The target is an HNH endonuclease.

Target sequence: MALMNVFRVEHSNGRGAYQGRWDWDRNDQPAFIRDLNSSHNMPVDPHPSPYDDGIDYVDDDDYFACQSPEHLLAWFYRDGQEDARRLSDQGMRIVVYQVAKKRVQLGGRQCTFKKMDARVVGRWDPRDFLKEFQPRQGVRDRLFGVL

Starting minibinder sequence: SIMDFVEEILKQLEPEEAKILYEILKSILKALQIIDGDKYDEYKNMRRSFKRIFYIVMDEKGEQVDIFR

The predicted pose of the binder on its target:
């Protein structure tokens, strides 16, 4: 069975970065997360909806992640160290899930996976994640382009 | 079609009302999958289509739908 790692930004309680911290308050979302929304008026949308990114459907047991550290950095770290600080200040972590490759829907910029079928193999503070996976200068310039 | 009708209704509702309707219809479809097991895949496909429609309508309203993330 072929396995792969997927990288998901989560609150400390396992809720996704776009979700509110509490089930009863779905509008408790930091402003910098709202900037990571889809834009149909841009020539290249850095935060496309799954349906515009090659993902055909999203079931109730599907969770969003990125298929590589580079994809995650391109999505969440567009302001570099400042985004690392913002994510860390919210108590968020990058959780690494190992999952069967067949159970992942791959898009161009994001993926979905079945979290109940996945194994946690790592957790990173957002600042440590940036230090570990920060690309070389030339690769960093490409993170604002097509992946 | 039923999905065209639902889409039209969602477009007319305020964002908070549309979110409530979405949760009610989702719950009904989940219940029908259990009660009418012969049509399980049909109700599953309806829920997938409904989720897509809801996301598109809310995105057009300028609402970020966190149910996907």
């Amino acid at each position: 069975m072929a396995l792969m790692n997927v990288f998901r930004v989560e609150h400390s309680n396992g809720r996704g970065a776009y979700q509110g911290r509490w089930d009863w308050d779905r509008n408790d979302q930091p402003a910098f997360i709202r900037d990571l929304n889809s834009s149909h008026n841009m020539p290249v949308d850095p935060h496309p909806s799954p349906y515009d990114d090659g993902i055909d459907y999203v079931d109730d047991d599907d969770y969003f992640a990125c298929q590589s550290p580079e994809h995650l950095l391109a999505w969440f770290y567009r302001d570099g160290q400042e985004d690392a600080r913002r994510l860390s200040d919210q108590g968020m972590r990058i959780v690494v899930y190992q999952v069967a490759k067949k159970r992942v829907q791959l898009g161009g910029r994001q993926c979905t996976f079945k979290k109940m079928d996945a194994r946690v193999v790592g957790r990173w503070d957002p600042r440590d994640f940036l230090k570990e996976f920060q690309p070389r200068q030339g690769v960093r310039d490409r993170l604002f382009g097509v992946l | 079609s039923i999905m065209d009708f639902v889409e039209e209704i969602l477009k007319q509702l305020e964002p908070e009302e549309a979110k409530i309707l979405y949760e009610i219809l989702k719950s009904i479809l989940k219940a029908l999958q259990i009660i009418d097991g012969d049509k399980y895949d049909e109700y599953k496909n309806m829920r997938r289509s409904f989720k897509r429609i809801f996301y598109i309508v809310m995105d057009e309203k300028g609402e970020q739908v966190d149910i996907f993330r």

All structures and binding outcomes here come from computational prediction, not from measurement.

## Design 1: R52W and Y55L

Taken together, R52W and Y55L are predicted to disfavor binding, so the starting sequence remains the baseline. On the binder's third helix, Arg52 and Tyr55 both rest against target Tyr51, and Tyr55 also covers target Ser49. The mutant cannot be placed reliably on the target. A bulky indole beside a shorter leucine may fit this patch poorly, though either mutation could be responsible.

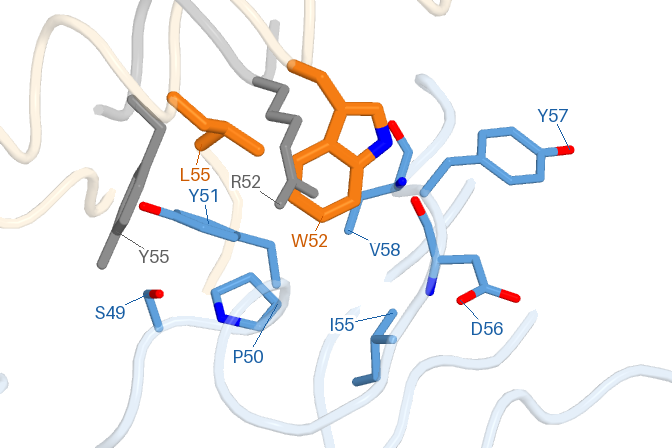
R52W and Y55L near target Ser49 and Tyr51, with old side chains in gray, new ones in orange and target residues in blue. The close-ups each come from a single predicted structure, whose polar contacts are dashed; only those that persist from model to model count as bonds in the text.

## Design 2: E16D and R48K

After E16D and R48K, predicted affinity for the target is lower. Binder Glu16, on helix 2, has no lasting contact, whereas Arg48 on helix 3 lies against target Tyr57 and forms a salt bridge with target Asp59. Lysine keeps the charge but lacks the flat guanidinium that suits an aromatic neighbor. That makes R48K the likelier cause, although there is no dependable model of the mutant complex.

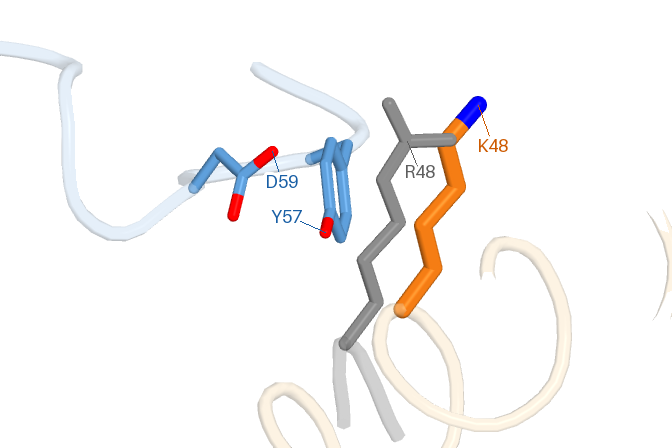
R48K beside target Tyr57 and Asp59.

## Design 3: R52E and F68A

With R52E and F68A, modelled binding deteriorates relative to the baseline. Phe68, in the binder's C-terminal loop, normally nestles among target Tyr51, Val58 and Phe64, and alanine removes its ring. Glutamate at binder position 52 replaces the arginine lying on target Tyr51 and brings negative charge toward an acidic surface. Either could hurt, and the mutant's placement is too uncertain to say more.

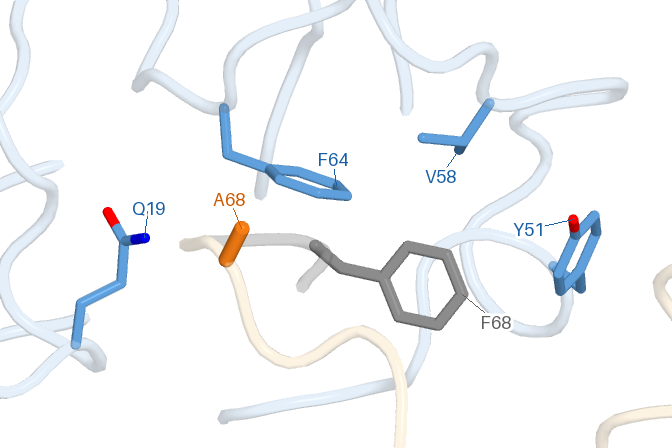
F68A among target Tyr51, Val58 and Phe64.

## Design 4: F5K and D59R

As a pair, F5K and D59R are predicted to favor binding strongly, and both enter the baseline. Binder position 5, on helix 1, makes no persistent contact with either side chain. On helix 3, binder Asp59 hydrogen-bonds to target His40, while the new arginine packs against it.

Binder Arg69 also relocates, leaving target Tyr18, Trp75 and the Pro48 backbone for Tyr63 and the Asp60 backbone. Added positive charge may suit this acidic site, but the gain cannot be assigned to one mutation.

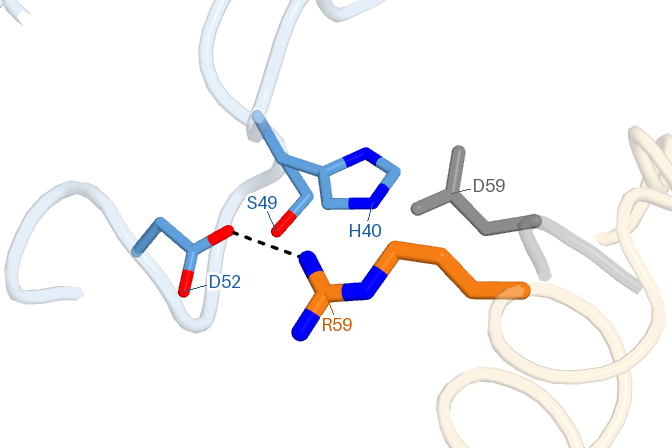
D59R near target His40, Ser49 and Asp52.

## Design 5: K26A and R59H

After K26A and R59H, computed affinity is much lower, and design 4 remains the baseline. Alanine removes the glancing contact of binder Lys26, on helix 2, with target Asp60. Binder His59 still packs against target His40 and adds hydrogen bonds to it and to Ser38. The binder shifts, however, and its Phe68 leaves target Pro50 and Tyr51, a loss that may outweigh the new bonds.

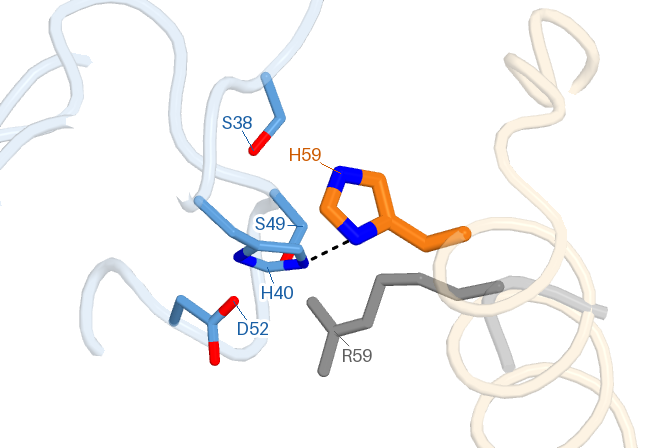
R59H near target Ser38 and His40.

## Design 6: R52M and R69Y

With R52M and R69Y, predicted binding deteriorates sharply. Binder Met52 preserves the packing against target Tyr51. At the binder's terminus, Tyr69 keeps a main-chain hydrogen bond to target Arg8 but lies against Gln19, giving up Tyr63 and the Asp60 backbone as the pose moves. Losing those polar links is a plausible cause, though so is losing the charge of both arginines.

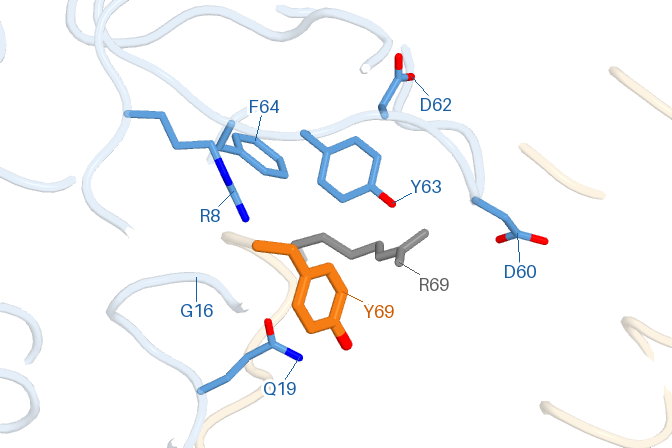
R69Y with target Arg8, Gln19, Asp60 and Tyr63.

## Design 7: K44Y and K51Y

Together, K44Y and K51Y are expected to disfavor binding strongly. Binder Lys51, on helix 3, packs against target Val58, hydrogen-bonds to its backbone and pairs with Asp60. Its replacement offers only packing, along target Asp56 to Val58, while binder position 44 trades a brush with target Asp59 for packing on Tyr57.

The binder moves, and its Arg47 and Arg48 lose their salt bridges, although its Lys30 gains others. Aromatic rings seem poor substitutes for lysines beside this acidic loop.

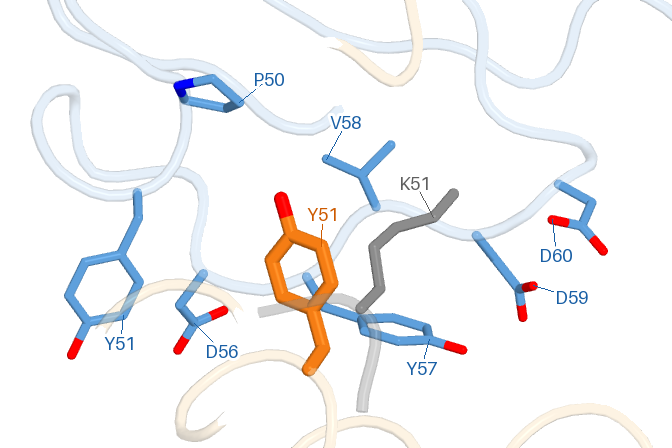
K51Y against the target loop from Asp56 to Asp60.

## Design 8: Y55H and Q64I

After Y55H and Q64I, modelled affinity is far lower. Binder His55 still lies on target Ser49 and Tyr51, and Ile64 in the binder's tail packs against target Arg34 and Asn37, where glutamine only grazes Asn37. Binder Arg69 loses its hydrogen bond to target Tyr63. The smaller ring may cover its patch less well, but these modest changes do not explain so large a drop.

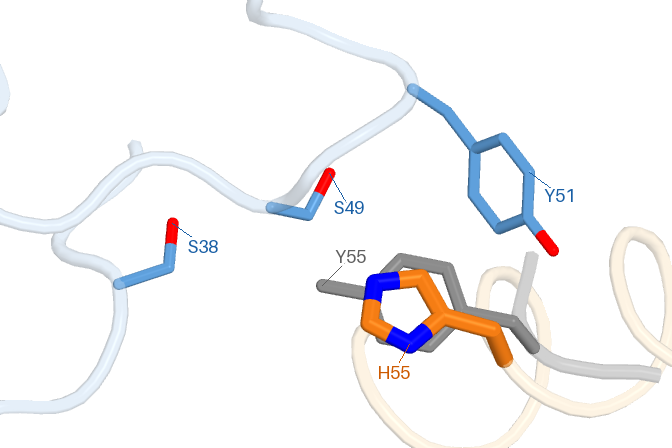
Y55H near target Ser38, Ser49 and Tyr51.

## Design 9: R52K and Q64E

With R52K and Q64E, computed binding falls below the baseline. Binder Lys52 stays against target Tyr51, and binder Glu64 only skims target Arg26 and Asn37. Nearby, binder Lys51 stops packing against target Val58. Since position 52 keeps its charge, arginine's shape may matter there, although the new carboxylate at 64 could also be unfavorable.

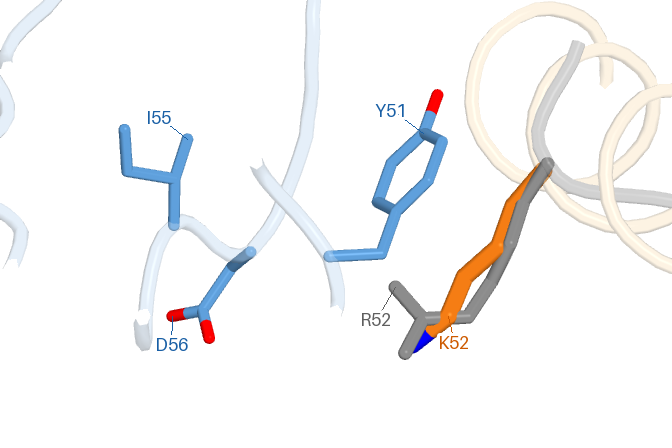
R52K beside target Tyr51, Ile55 and Asp56.

## Design 10: Y55H and V65D

In combination, Y55H and V65D are predicted to disfavor binding. Binder His55 retains its packing and adds a hydrogen bond to target Ser49, while binder position 65 has no stable partner before or after. The cost may lie further along the tail: Phe68 leaves target Val58, and Arg69 exchanges its hydrogen bonds to target Tyr63 and the Asp60 backbone for packing on Tyr18.

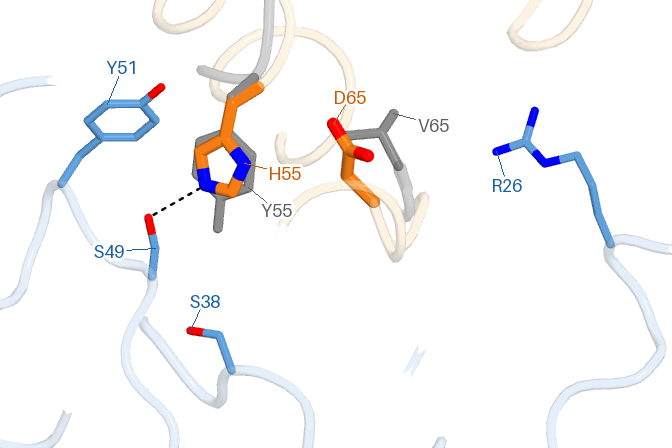
Y55H and V65D with target Arg26, Ser38, Ser49 and Tyr51.

## Design 11: R47P and R48Q

After R47P and R48Q, expected affinity is much lower. In the baseline, binder Arg47 pairs with target Asp60, and binder Arg48 engages target Asp59 and Tyr57. The mutations remove both charges, and proline, lacking an amide hydrogen, may also distort helix 3. No convincing bound arrangement emerges, so these effects cannot be separated.

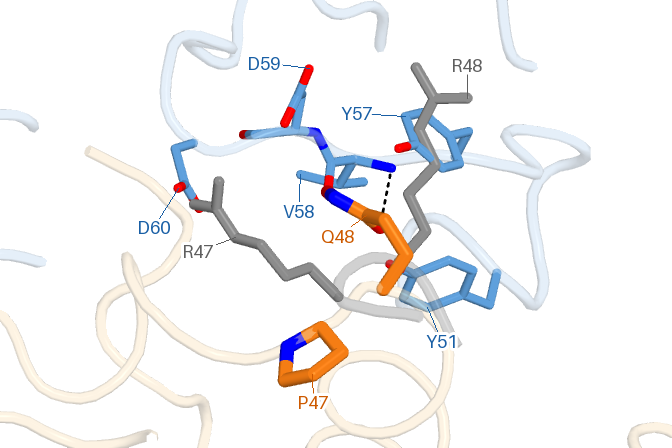
R47P and R48Q near target Tyr57, Asp59 and Asp60.

## Design 12: K30R and F68I

With K30R and F68I, predicted binding deteriorates markedly. Binder position 30, on helix 2, loses only a faint contact with target Asp60. Ile68, however, abandons the phenylalanine's pocket of target Pro50, Tyr51, Val58 and Phe64 for Gln19. Binder Ile67 partly fills in against Pro50 and Phe64, while binder Arg69 loses hydrogen bonds to target Arg8 and Asp60. The aromatic ring probably helps hold the tail in register.

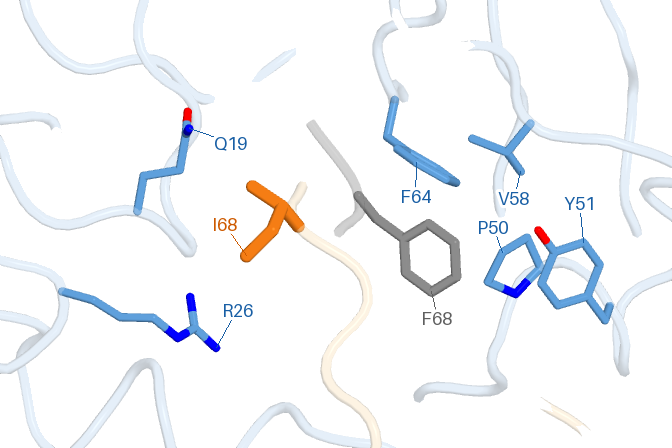
F68I with target Gln19, Pro50, Tyr51, Val58 and Phe64.

## Design 13: Y55Q and R69M

Taken together, Y55Q and R69M strongly disfavor binding in the prediction. Glutamine removes the binder ring that covers target Ser49 and Tyr51, and methionine cannot reproduce arginine's side-chain hydrogen bonds to target Tyr63 and the Asp60 backbone. Both helix and tail may therefore loosen, but with no trustworthy pose for the mutant, this is inferred from the baseline alone.

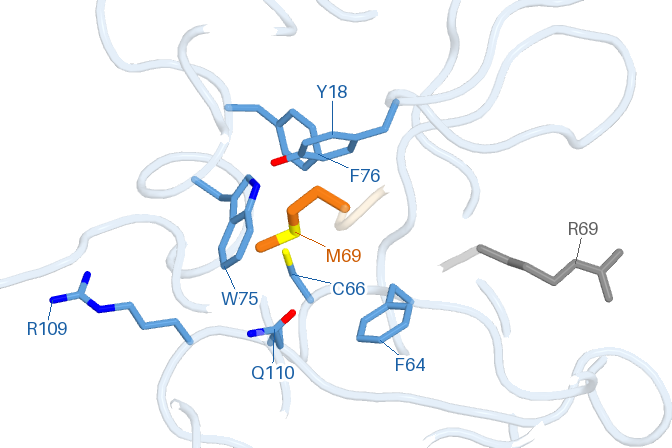
R69M, with the variant laid onto the earlier design's pose, near target Tyr18, Phe64, Trp75 and Gln110.

## Design 14: R52W and Y55M

After R52W and Y55M, computed affinity is far lower. Both binder residues that lean on target Tyr51 from helix 3 are replaced, and the complex cannot be modelled with confidence. The result echoes design 1, with methionine in place of leucine. Because both designs contain Trp52, neither tells us whether the added indole or the missing tyrosine matters more.

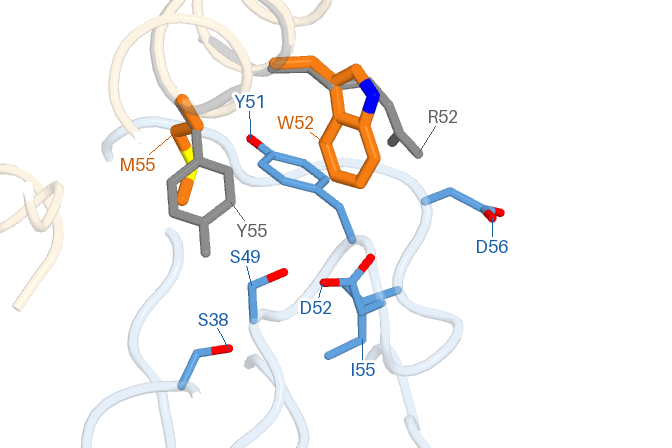
R52W and Y55M, with the variant laid onto the earlier design's pose, near target Ser49 and Tyr51.

## Design 15: K26Y and V65Q

With K26Y and V65Q, modelled binding falls far below the baseline. Binder Tyr26 packs against and hydrogen-bonds to target Asp60, binder Lys30 gains a salt bridge to the same residue, and binder Gln65 just reaches target Ser38. Meanwhile, binder Arg69 loses its hydrogen bonds to target Tyr63 and the Asp60 backbone. The new contacts around Asp60 may come at the tail's expense.

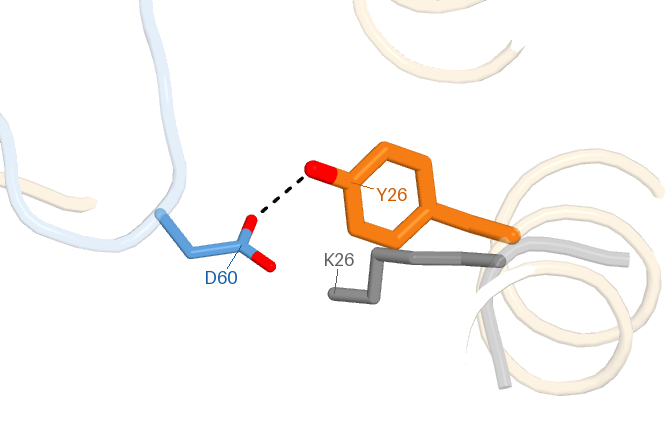
K26Y beside target Asp60.

## Design 16: R59N and V65W

As a pair, R59N and V65W are predicted to disfavor binding heavily. Binder Asn59 does not maintain arginine's contact with target His40, and binder Trp65, despite its bulk, only brushes target Tyr18 and Gln29. The binder repositions, separating its Phe68 from target Tyr51 and breaking the hydrogen bond between its Arg69 and target Tyr63. Design 5 also shifts when Arg59 is replaced, suggesting that this arginine helps set the pose.

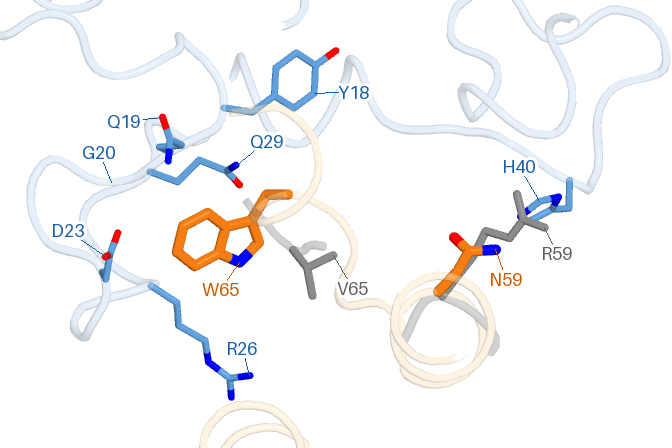
R59N and V65W, with the old binder laid onto the new pose, near target Tyr18, Gln29 and His40.

## Design 17: K26R and K51N

After K26R and K51N, predicted affinity is much lower. Binder Asn51 keeps the hydrogen bond to the target Val58 backbone but loses lysine's packing and its salt bridge to target Asp60. Binder Arg26 now pairs with that aspartate, and the terminus finds new backbone bonds, yet binder Phe68 slips off target Tyr51 and Val58. As with design 7, lysine's combination of reach and charge seems hard to replace.

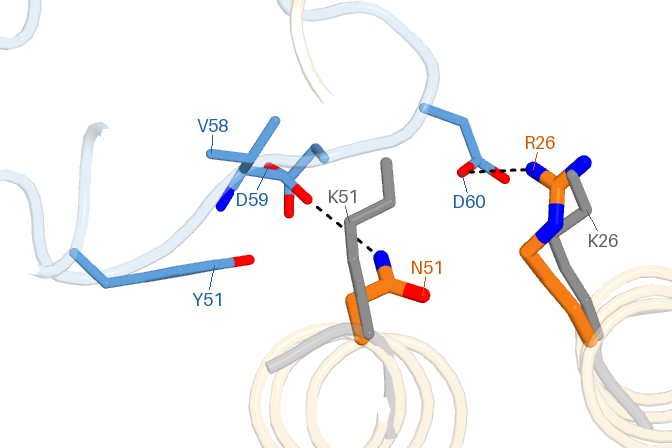
K26R and K51N with target Tyr51, Val58, Asp59 and Asp60.

## Design 18: R47E and R69N

With R47E and R69N, predicted binding improves over design 4, and both mutations join the baseline. Binder Asn69 keeps the main-chain bond to target Arg8 and the packing on Tyr63, and hydrogen-bonds to the backbone of target Asp62 as well as Asp60. Binder Asp66 and the Phe68 backbone gain hydrogen bonds to target Gln19, so the compact amide may seat the tail better.

Binder Glu47 turns a salt bridge with target Asp60 into a close approach of like charges, while binder Lys30 takes up a bridge to that aspartate. The glutamate may be a tolerated cost, but its effect is not isolated.

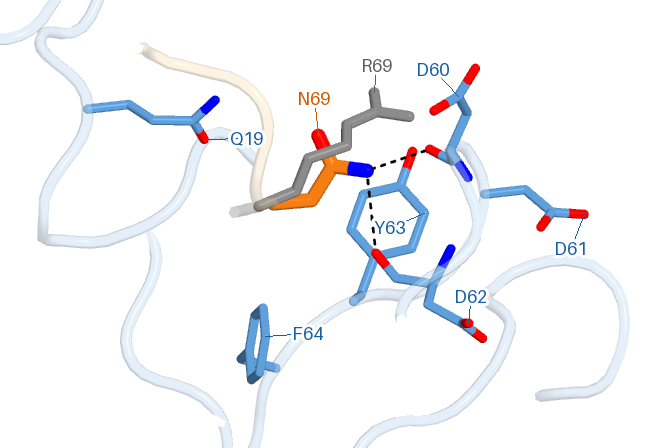
R69N with target Gln19, Asp60, Asp62 and Tyr63.

## Design 19: K26R and F68V

Together, K26R and F68V are expected to disfavor binding, and neither is kept. In this baseline binder Lys26 already forms a salt bridge with target Asp60, which arginine preserves. Binder Val68 touches target Val58, Tyr63 and Phe64 but gives up Pro50, Tyr51 and the bond to Gln19. Binder Ile67 moves onto target Tyr51, and binder Asp66 loses its salt bridge to target Arg15. Valine is probably too small to fill the pocket without rearranging the tail.

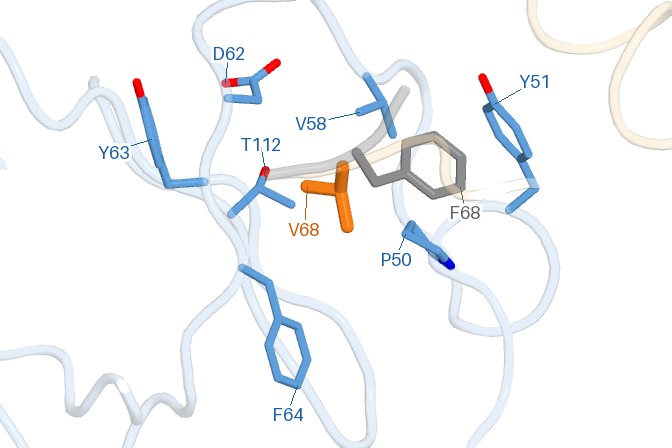
F68V among target Pro50, Tyr51, Val58, Tyr63 and Phe64.

## What the target wants

The best of the series is design 18, which carries F5K, R47E, D59R and R69N. It is predicted to bind far better than the starting sequence, with a confidently modelled interface.

Final sequence: SIMDKVEEILKQLEPEEAKILYEILKSILKALQIIDGDKYDEYKNMERSFKRIFYIVMREKGEQVDIFN

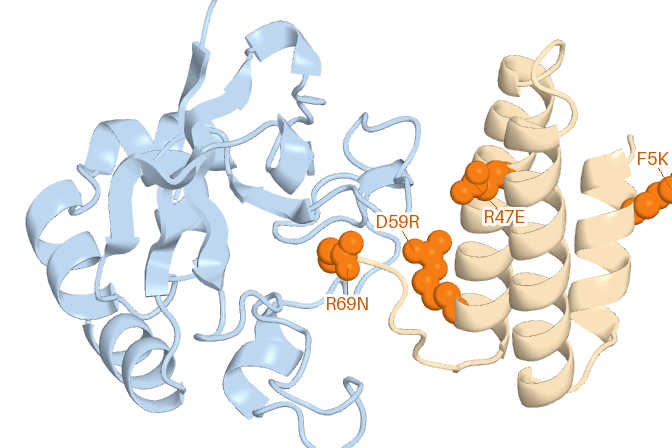
The final complex, with the target in pale blue, the binder in pale orange and side chains that differ from the start as orange spheres.

The predictions favor positive side chains around the target's acidic loop. Binder Lys26, Lys30 and Lys51 pair with target Asp60, and binder Lys44 and Arg48 with target Asp59. Lys51 and Arg48 also pack against that loop, so length and shape probably count alongside charge. Further along helix 3, Arg52 and Tyr55 are preferred against target Tyr51. Arginine is also favored at binder position 59, although it has no steady contact in the final model.

In the binder's tail, the predictions favor phenylalanine at 68 for the pocket of target Pro50, Tyr51, Val58 and Phe64, and a hydrogen-bonding residue such as asparagine at 69 for the backbone of target Asp60 and Asp62. Binder Asp66 supports them through target Arg15 and Gln19.

Since the mutations come in pairs, each single-position preference is an inference. On that footing, the predictions argue against smaller aliphatic residues at binder position 68, tyrosine or methionine at 69, neutral residues at 48 or 51, replacing Arg52 or Tyr55, and proline in helix 3. New contacts elsewhere do not appear to compensate when the tail is pulled out of place.